# A nanobody against an SCP2 domain-containing protein from *Rhodotorula*

Target, SCP2 domain-containing protein: MSIAVSEIPSTKLFDLIKEGLEGMSDKEKKDNIKKVNGIFEMNVKSGSNEATYTIDLKKEGKVYKGSAKPKADVTISLQDDVFQQLADGKINGQKAFMSGKLKVRGNIMLATKLDTVLKGAQKKANL

Starting nanobody: EVQLVESGGGLVQPGGSLRLSCVGSGRFLDAFFLGWYRQAPGQEPEFLARIRSSGGTAYADSVKGRFTISRDLAKSTVYLQMDYLKPEDTAVYYCNANLGWFSPEAWGQGTQVTVSS

This is the structural model for those sequences.
Amino acid sequence: MSIAVSEIPSTKLFDLIKEGLEGMSDKEKKDNIKKVNGIFEMNVKSGSNEATYTIDLKKEGKVYKGSAKPKADVTISLQDDVFQQLADGKINGQKAFMSGKLKVRGNIMLATKLDTVLKGAQKKANL
Amino acid sequence: EVQLVESGGGLVQPGGSLRLSCVGSGRFLDAFFLGWYRQAPGQEPEFLARIRSSGGTAYADSVKGRFTISRDLAKSTVYLQMDYLKPEDTAVYYCNANLGWFSPEAWGQGTQVTVSS
Repeated sequence: MSIAVSEIPSTKLFDLIKEGLEGMSDKEKKDNIKKVNGIFEMNVKSGSNEATYTIDLKKEGKVYKGSAKPKADVTISLQDDVFQQLADGKINGQKAFMSGKLKVRGNIMLATKLDTVLKGAQKKANL
Repeated sequence: EVQLVESGGGLVQPGGSLRLSCVGSGRFLDAFFLGWYRQAPGQEPEFLARIRSSGGTAYADSVKGRFTISRDLAKSTVYLQMDYLKPEDTAVYYCNANLGWFSPEAWGQGTQVTVSS
């Protein structure tokens, strides 16, 4: 079931991440939770539209729409077009943070650990 | 860490072709994206093409149909085949490796391509 918001096209990426995580074995999921040990909240905006998503790699290994429960370790806010460019490999997230295109609360270094999980999800969900 | 070395640039006549190579080391094959950019004097760098770890490609509109990105994993090399070159393609061409959405990127030193009669 899709968790994307049609008014914010880049939110389809959360469907892909969710699919990738759901395609992992219980062992892979446990290993990724142990490795990352973090809850990531992402706020995506397009004009007057806004959506919030959580990637839980601390307790459950899930992606869901809505604010983190429990509180996120990292909160990332960005515009729809920035997120699409990031996922397309047209910009780099660390550069985007330095230029103010990404707003980050919490430990951005945890976001680099998310990339190891995203690499696994790419194979399963064609991210 | 990733290190990248470009080669294959040079002088070519309009309508001609060149193939650029980028040899990588370290975590090169682990990158989410391997790509090519170019920069003409006085301009911002321009995205040209990238290839995902899964093999999927994307191109800037300005080069779609003329440029082709490819790779040889056994040689740790990514290529840019450039056909139907125009004087506007004159620039320094850079290879780029992006290790992830939130991970560092690496750049080569660049290779000059000049398209002139």

Every structure and every effect on binding here is a computational call, resting on how a structure prediction model rated the interface, and nothing has been measured. Residues are numbered sequentially along each chain.

## Asparagine 98 to arginine

Asn98 lies in the binder's CDR3, where its side chain hydrogen-bonds to the target's Asn92. The swap puts a long, positively charged side chain in place of a short, neutral one.

It is predicted to be strongly deleterious, so the starting design remains the best design so far. Yet the modelled Arg98 looks well occupied: it hydrogen-bonds to the target's backbone at Ile91 and rests against Asn92. Elsewhere, the binder's Arg27 now sits near the target's Lys119, and this pairing of like charges may count against the design. The local contacts at position 98 do not explain the result.

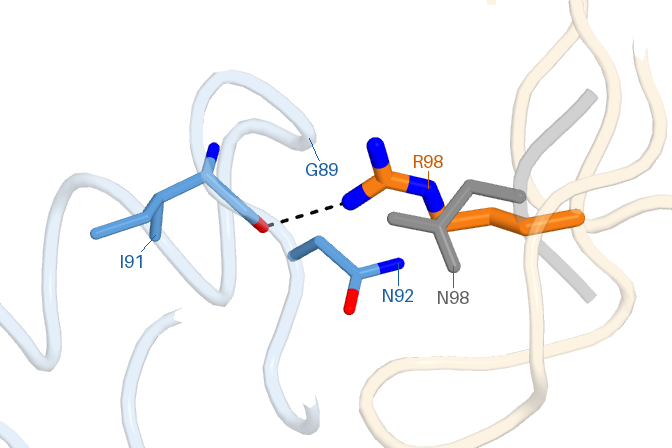
Close-up of asparagine 98 to arginine, with the old side chain gray, the new one orange, and the target's Gly89, Ile91 and Asn92 blue. Each close-up shows one of several predicted models, with close polar atoms joined by dashes; the text goes by what most predictions agree on, which may be fewer bonds.

## Phenylalanine 32 to leucine, glycine 100 to arginine, tryptophan 101 to valine, phenylalanine 102 to methionine

This step changes one CDR1 residue and three neighbors in CDR3. Phe32 packs against the target's Asp115, Leu118, Lys119 and Gln122, while Gly100 makes only slight contact with Asn92 and Asp115. Trp101 is buried among Ile17, Phe83, Leu86, Ala87 and Leu118, and its backbone hydrogen-bonds to Gly93 and Asp115. Phe102 packs on Ile76, Leu86, Ala111, Leu114 and Asp115, with backbone hydrogen bonds to Gln94 and Asp115.

Predicted binding is far weaker, and the swaps are not kept. The model cannot place any of the four new residues with confidence. Three aromatic rings disappear together, which probably costs a good deal of nonpolar contact, but this step cannot say which swap matters most.

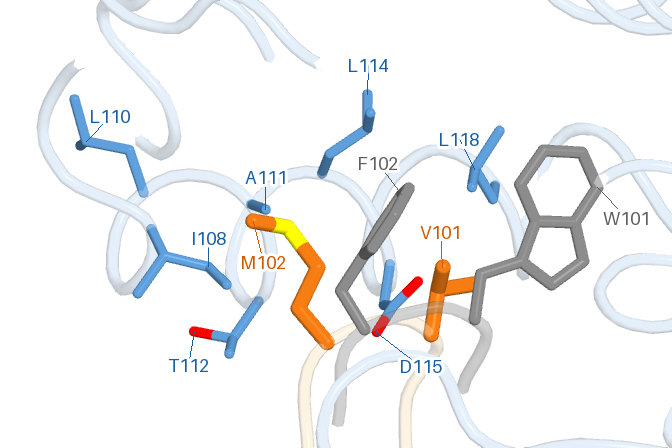
Close-up of tryptophan 101 to valine and phenylalanine 102 to methionine, laid onto the earlier design's pose, near the target's Ala111, Leu114, Asp115 and Leu118.

## Phenylalanine 102 to asparagine

Here Phe102 changes alone. In the best design so far, its ring packs on the target's Ile76, Leu86, Ala111, Leu114 and Asp115, and its backbone hydrogen-bonds to Gln94 and Asp115.

The swap is predicted to be highly deleterious, and phenylalanine stays. Asn102 has no reliable position in the model. The likely reason is polarity and size: a small amide is a poor substitute for an aromatic ring among mostly nonpolar side chains.

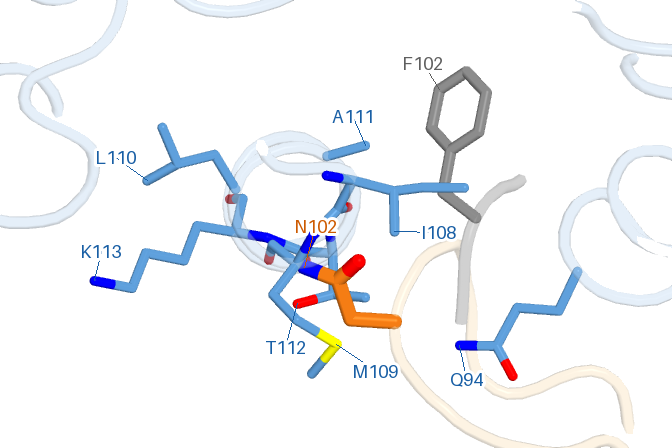
Close-up of phenylalanine 102 to asparagine, laid onto the earlier design's pose, near the target's Gln94, Leu110, Ala111 and Thr112.

## Tryptophan 101 to asparagine

The neighboring CDR3 residue now changes alone. Trp101 fills a greasy patch formed by the target's Ile17, Phe83, Leu86, Ala87 and Leu118, and its backbone hydrogen-bonds to Gly93 and Asp115.

Predicted affinity drops sharply, so tryptophan is retained. The model gives no trustworthy placement for Asn101. As at position 102, a short polar side chain probably cannot replace the nonpolar contact of a large aromatic one.

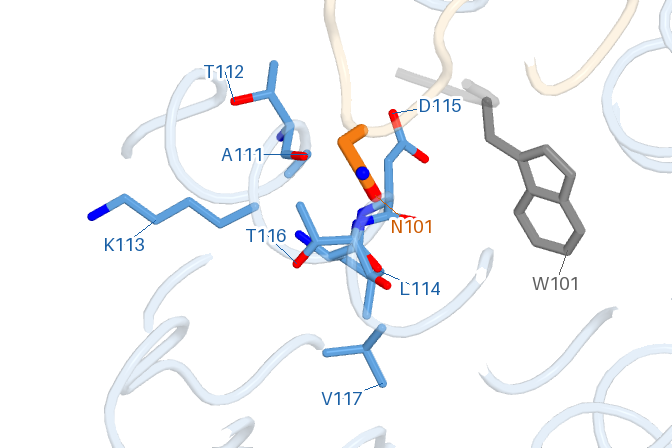
Close-up of tryptophan 101 to asparagine, laid onto the earlier design's pose, near the target's Ala111, Leu114 and Asp115.

## Phenylalanine 33 to tyrosine

Phe33, in CDR1, packs on the target's Ala87, Asp88 and Gly89. Tyrosine keeps the aromatic ring and adds a hydroxyl group.

Even this modest swap is predicted to be strongly deleterious, and the best design so far does not change. Tyr33 cannot be positioned confidently, so its new contacts are unknown. The added size and polarity of the hydroxyl may be poorly tolerated here, though the model does not show how.

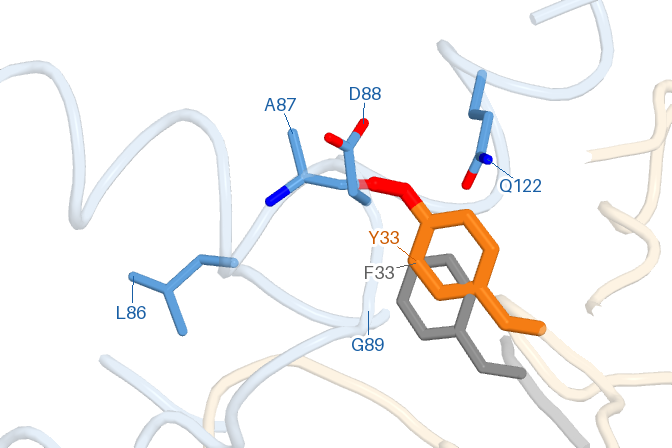
Close-up of phenylalanine 33 to tyrosine, near the target's Ala87, Asp88, Gly89 and Gln122.

## Alanine 58 to serine

Ala58 is in CDR2 and has no lasting contact with the target. Serine is nearly as small but carries a hydroxyl group.

This swap is predicted to be beneficial, and it is carried forward into a new best design so far. Ser58 does not touch the target either. The changes appear elsewhere in the binder: the Arg50 side chain now hydrogen-bonds to the target's backbone at Gly89 instead of Asp88, Trp101 gains a hydrogen bond to Gln122, and Phe102 reaches Leu102. Phe47 loses its packing on Lys90. How serine might cause these shifts is not clear from the contacts.

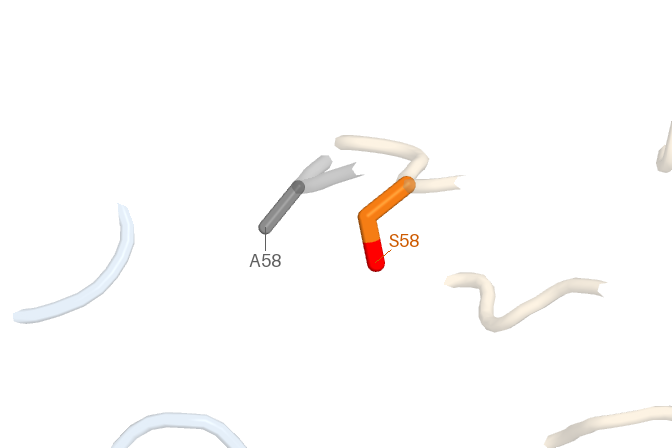
Close-up of alanine 58 to serine, with no target residue close enough to be drawn.

## Glutamate 105 to aspartate

Glu105, in CDR3, packs on the target's Asn92 and forms a salt bridge with Lys95. Aspartate carries the same negative charge on a shorter side chain.

Predicted binding is much weaker, and glutamate stays in place. Asp105 has no dependable position in the model. With charge unchanged, length is the obvious difference, and the shorter acid may fail to keep the salt bridge with Lys95.

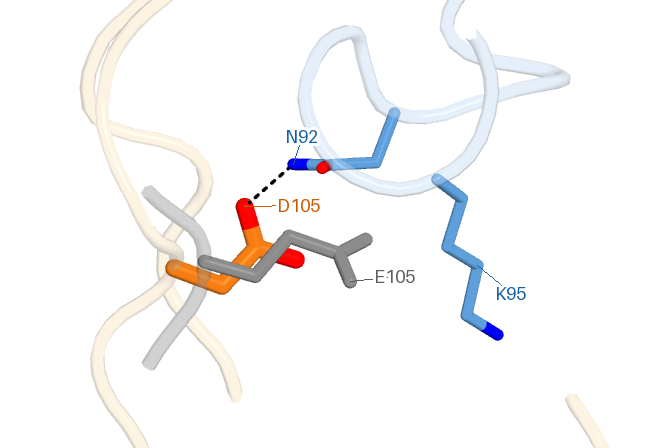
Close-up of glutamate 105 to aspartate, near the target's Asn92 and Lys95.

## Arginine 27 to histidine, leucine 29 to serine, asparagine 98 to arginine, glutamate 105 to aspartate

Two swaps fall in CDR1 and two in CDR3. Arg27 has no settled contact with the target, and Leu29 only brushes Lys119. Asn98 hydrogen-bonds to Asn92, while Glu105 packs on Asn92 and pairs with Lys95. The swaps at 98 and 105 have each appeared alone in earlier steps.

Together, the four are predicted to be beneficial, and all of them join serine 58 in the best design so far. His27 and Ser29 make no steady contact with the target. The Arg98 side chain hydrogen-bonds to the target's backbone at Gly89 and Ile91 and packs on Asn92, while Asp105 hydrogen-bonds to Asn92 in place of the salt bridge. Losing the positive charge of Arg27 near Lys119 may help make room for Arg98, but the step does not separate the four contributions. It does show that a swap's predicted effect can depend on its surroundings.

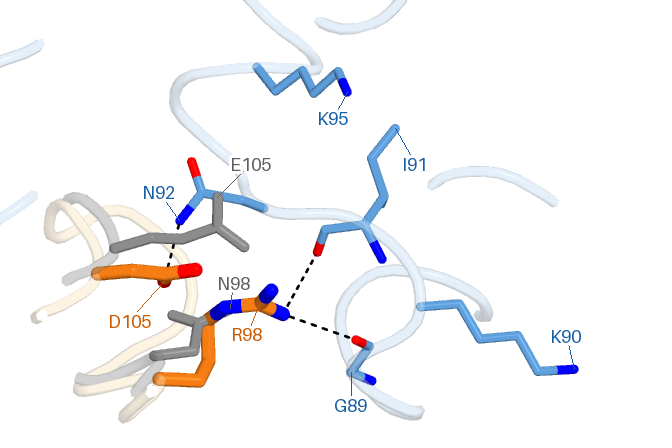
Close-up of asparagine 98 to arginine and glutamate 105 to aspartate, near the target's Gly89, Ile91, Asn92 and Lys95.

## Glycine 100 to leucine, phenylalanine 102 to leucine, proline 104 to valine, aspartate 105 to glutamate

All four swaps sit in CDR3. Gly100 lightly touches the target's Asp115. Phe102 packs on Ile76, Leu102, Ala111, Thr112, Asp115 and Leu118, Pro104 packs on Gln94, and Asp105 hydrogen-bonds to Asn92.

The combination is predicted to be severely deleterious and is dropped. None of the new side chains is placed with confidence. Leucine is nonpolar like phenylalanine but lacks the aromatic ring, which may matter at position 102. The other three changes could be equally responsible.

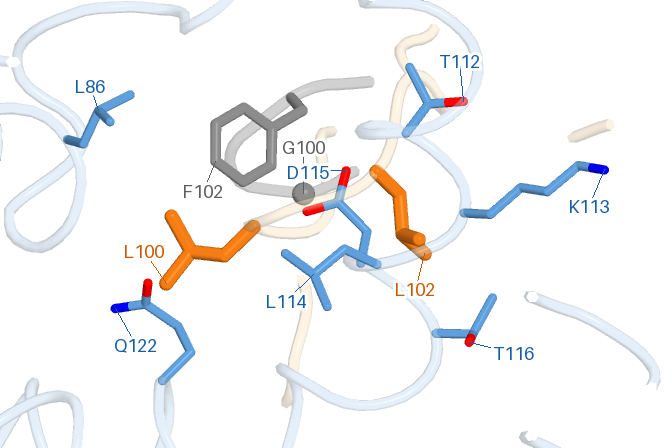
Close-up of phenylalanine 102 to leucine and glycine 100 to leucine, laid onto the earlier design's pose, near the target's Leu86, Thr112, Asp115 and Gln122.

## Phenylalanine 33 to aspartate, arginine 52 to serine, serine 53 to lysine, arginine 98 to asparagine

This step spans all three CDRs. Phe33 packs on the target's Asp88, Gly89 and Gln122, Arg52 packs on Asn126, and Ser53 lies loosely beside Lys123 and Asn126. Arg98 hydrogen-bonds to the backbone of Gly89 and Ile91 and packs on Asn92.

Predicted affinity is far lower, and the best design so far stands. The model settles on no position for any of the four replacements. Charge offers one plausible reason, since Asp33 would approach the target's Asp88 and Lys53 its Lys123, like beside like. No single swap can be blamed from this step.

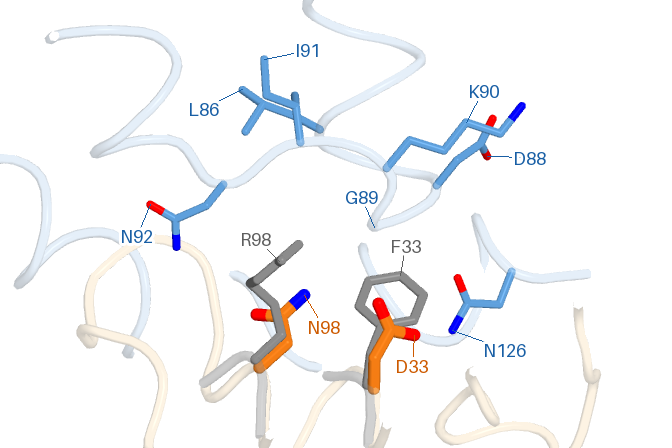
Close-up of phenylalanine 33 to aspartate and arginine 98 to asparagine, laid onto the earlier design's pose, near the target's Asp88, Gly89, Ile91 and Asn92.

## Arginine 50 to valine

Arg50, in CDR2, packs on the target's Gly89 and uses its side chain to hydrogen-bond to that residue's backbone. Valine is shorter and nonpolar.

The swap is predicted to be deleterious, so arginine is kept. Val50 still packs on Gly89 but cannot make the hydrogen bond, which is a likely part of the cost. Contacts shift elsewhere too: the binder's Asp30 loses its salt bridge with Lys119 and Trp101 its packing on Ile17, while Phe47 regains contact with Lys90.

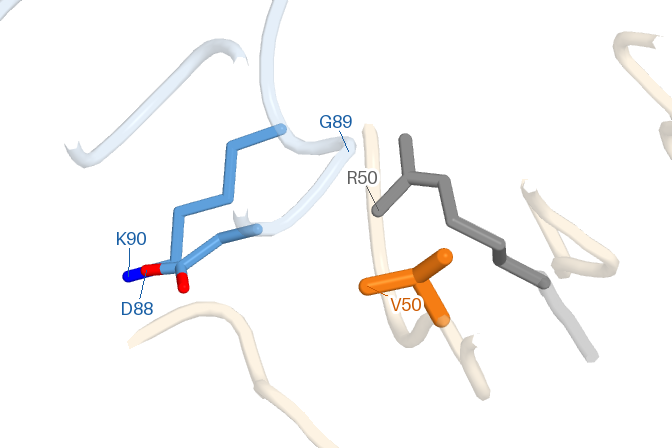
Close-up of arginine 50 to valine, near the target's Asp88, Gly89 and Lys90.

## Serine 103 to threonine

Ser103, in CDR3, hydrogen-bonds through its backbone to the target's Asn92 and Asp115, and through its side chain to Asp115. Threonine adds a methyl group and keeps the hydroxyl.

The swap is predicted to be neutral, and serine remains in the best design so far. Thr103 preserves all of these hydrogen bonds, which fits the unchanged result. Small shifts elsewhere, such as Ser54 gaining contact with Asn126 and Trp101 losing Ala87, seem to make little overall difference.

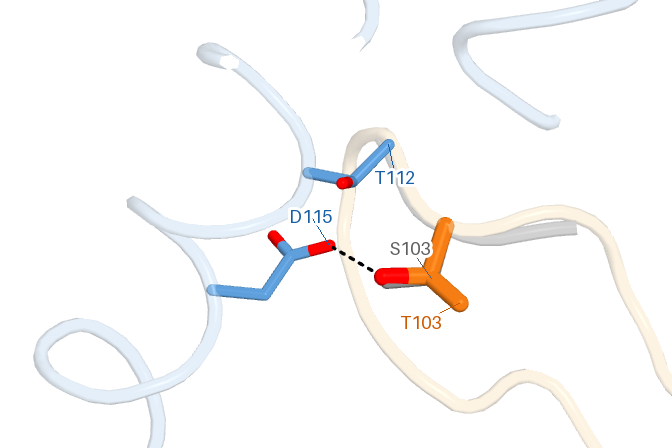
Close-up of serine 103 to threonine, near the target's Thr112 and Asp115.

## Arginine 98 to asparagine

This swap restores the starting residue at position 98 while the rest of the best design so far stays the same. Arg98 hydrogen-bonds to the target's backbone at Gly89 and Ile91 and packs on Asn92.

Predicted binding is weaker, and arginine stays. Asn98 only grazes Gly89 and Ile91, probably because its side chain is too short to replace arginine's hydrogen bonds. In this background, then, arginine is the better predicted choice, the reverse of its result in the starting design.

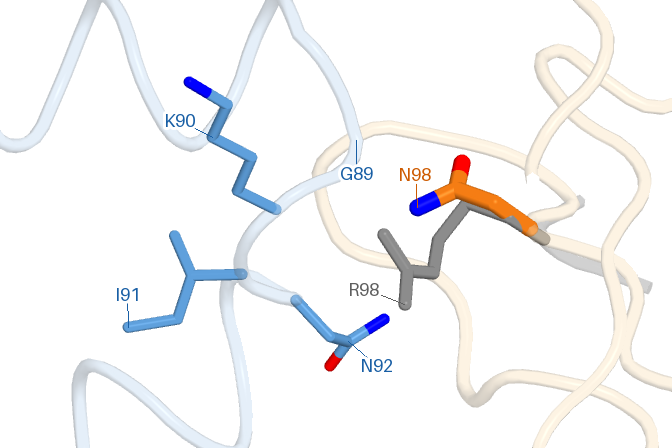
Close-up of arginine 98 to asparagine, near the target's Gly89, Lys90, Ile91 and Asn92.

## Arginine 52 to histidine

Arg52, in CDR2, packs on the target's Asn126. Histidine is shorter and usually carries less positive charge.

The swap is predicted to be strongly deleterious, and arginine is retained. His52 has no firm position in the model. The loss of length or charge may be responsible, but a single packing contact does not fully account for so large an effect.

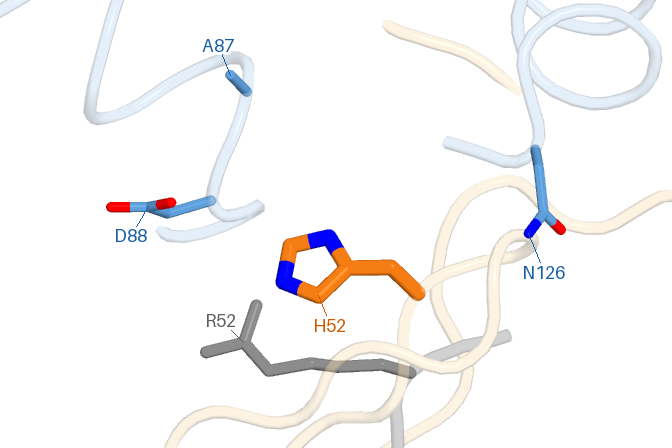
Close-up of arginine 52 to histidine, near the target's Ala87, Asp88 and Asn126.

## Arginine 50 to glycine

Position 50 changes again, this time to a residue with no side chain beyond a hydrogen. Arg50 packs on the target's Gly89 and hydrogen-bonds to its backbone.

Predicted affinity falls sharply, further than with valine, and arginine stays. Gly50 is not confidently placed. Valine can at least pack on Gly89, whereas glycine offers neither that bulk nor the hydrogen bond, which may explain the difference.

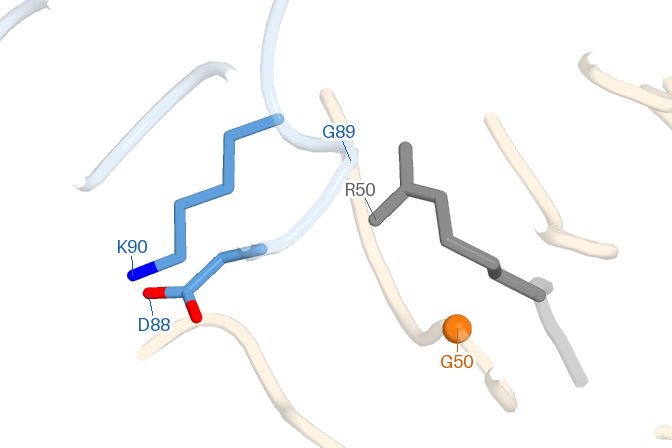
Close-up of arginine 50 to glycine, near the target's Asp88, Gly89 and Lys90.

## The overall best design

The overall best design combines serine 58 with histidine 27, serine 29, arginine 98 and aspartate 105. Its predicted binding is far stronger than the starting design's, though the model is only moderately confident in the interface, and whether it really binds is unknown.

Final nanobody: EVQLVESGGGLVQPGGSLRLSCVGSGHFSDAFFLGWYRQAPGQEPEFLARIRSSGGTSYADSVKGRFTISRDLAKSTVYLQMDYLKPEDTAVYYCNARLGWFSPDAWGQGTQVTVSS

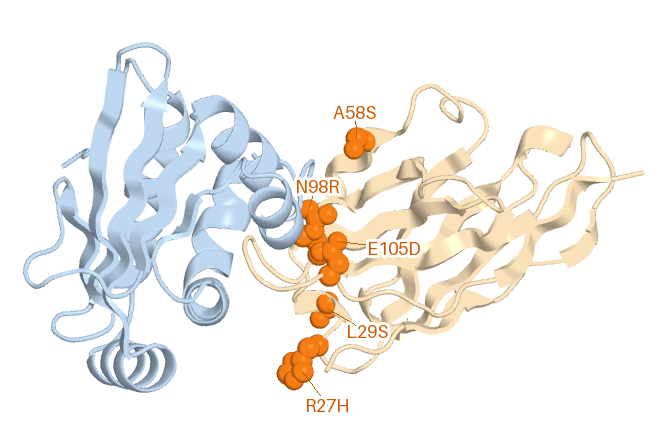
The whole final complex, with the target pale blue, the binder pale orange, and the side chains that differ from the start shown as orange spheres.

## What this target wants from a binder

The predictions favor large aromatic side chains at CDR3 positions 101 and 102, set against the target's mostly nonpolar surface around Ile17, Phe83, Leu86, Ala111 and Leu118. Asparagine fails at either position alone. Smaller nonpolar residues also do badly, but only in combinations, so their individual cost is unknown. At position 33, phenylalanine is favored, and even tyrosine is predicted to be costly.

Arginine suits positions 50 and 52. At 50, it reaches the target's backbone at Gly89; valine is predicted to be worse and glycine much worse. At 52, histidine is a poor replacement, though the reason is less clear.

Positions 98 and 105 depend on context. Arginine 98 and aspartate 105 each look harmful alone in earlier backgrounds, yet both belong to the best design. Arginine 98 is supported there by the weaker prediction when it reverts to asparagine. Aspartate 105 has no such separate test, and neither do histidine 27 and serine 29.

Position 103 calls for a small hydroxyl side chain facing Asp115, and serine and threonine serve about equally well. Serine 58 is favored without touching the target, so useful changes need not lie at the contact surface. The main things to avoid are small or polar replacements for the CDR3 aromatics and the loss of arginine at 50 or 52. It is also unwise to assume that a swap will behave the same way in every background.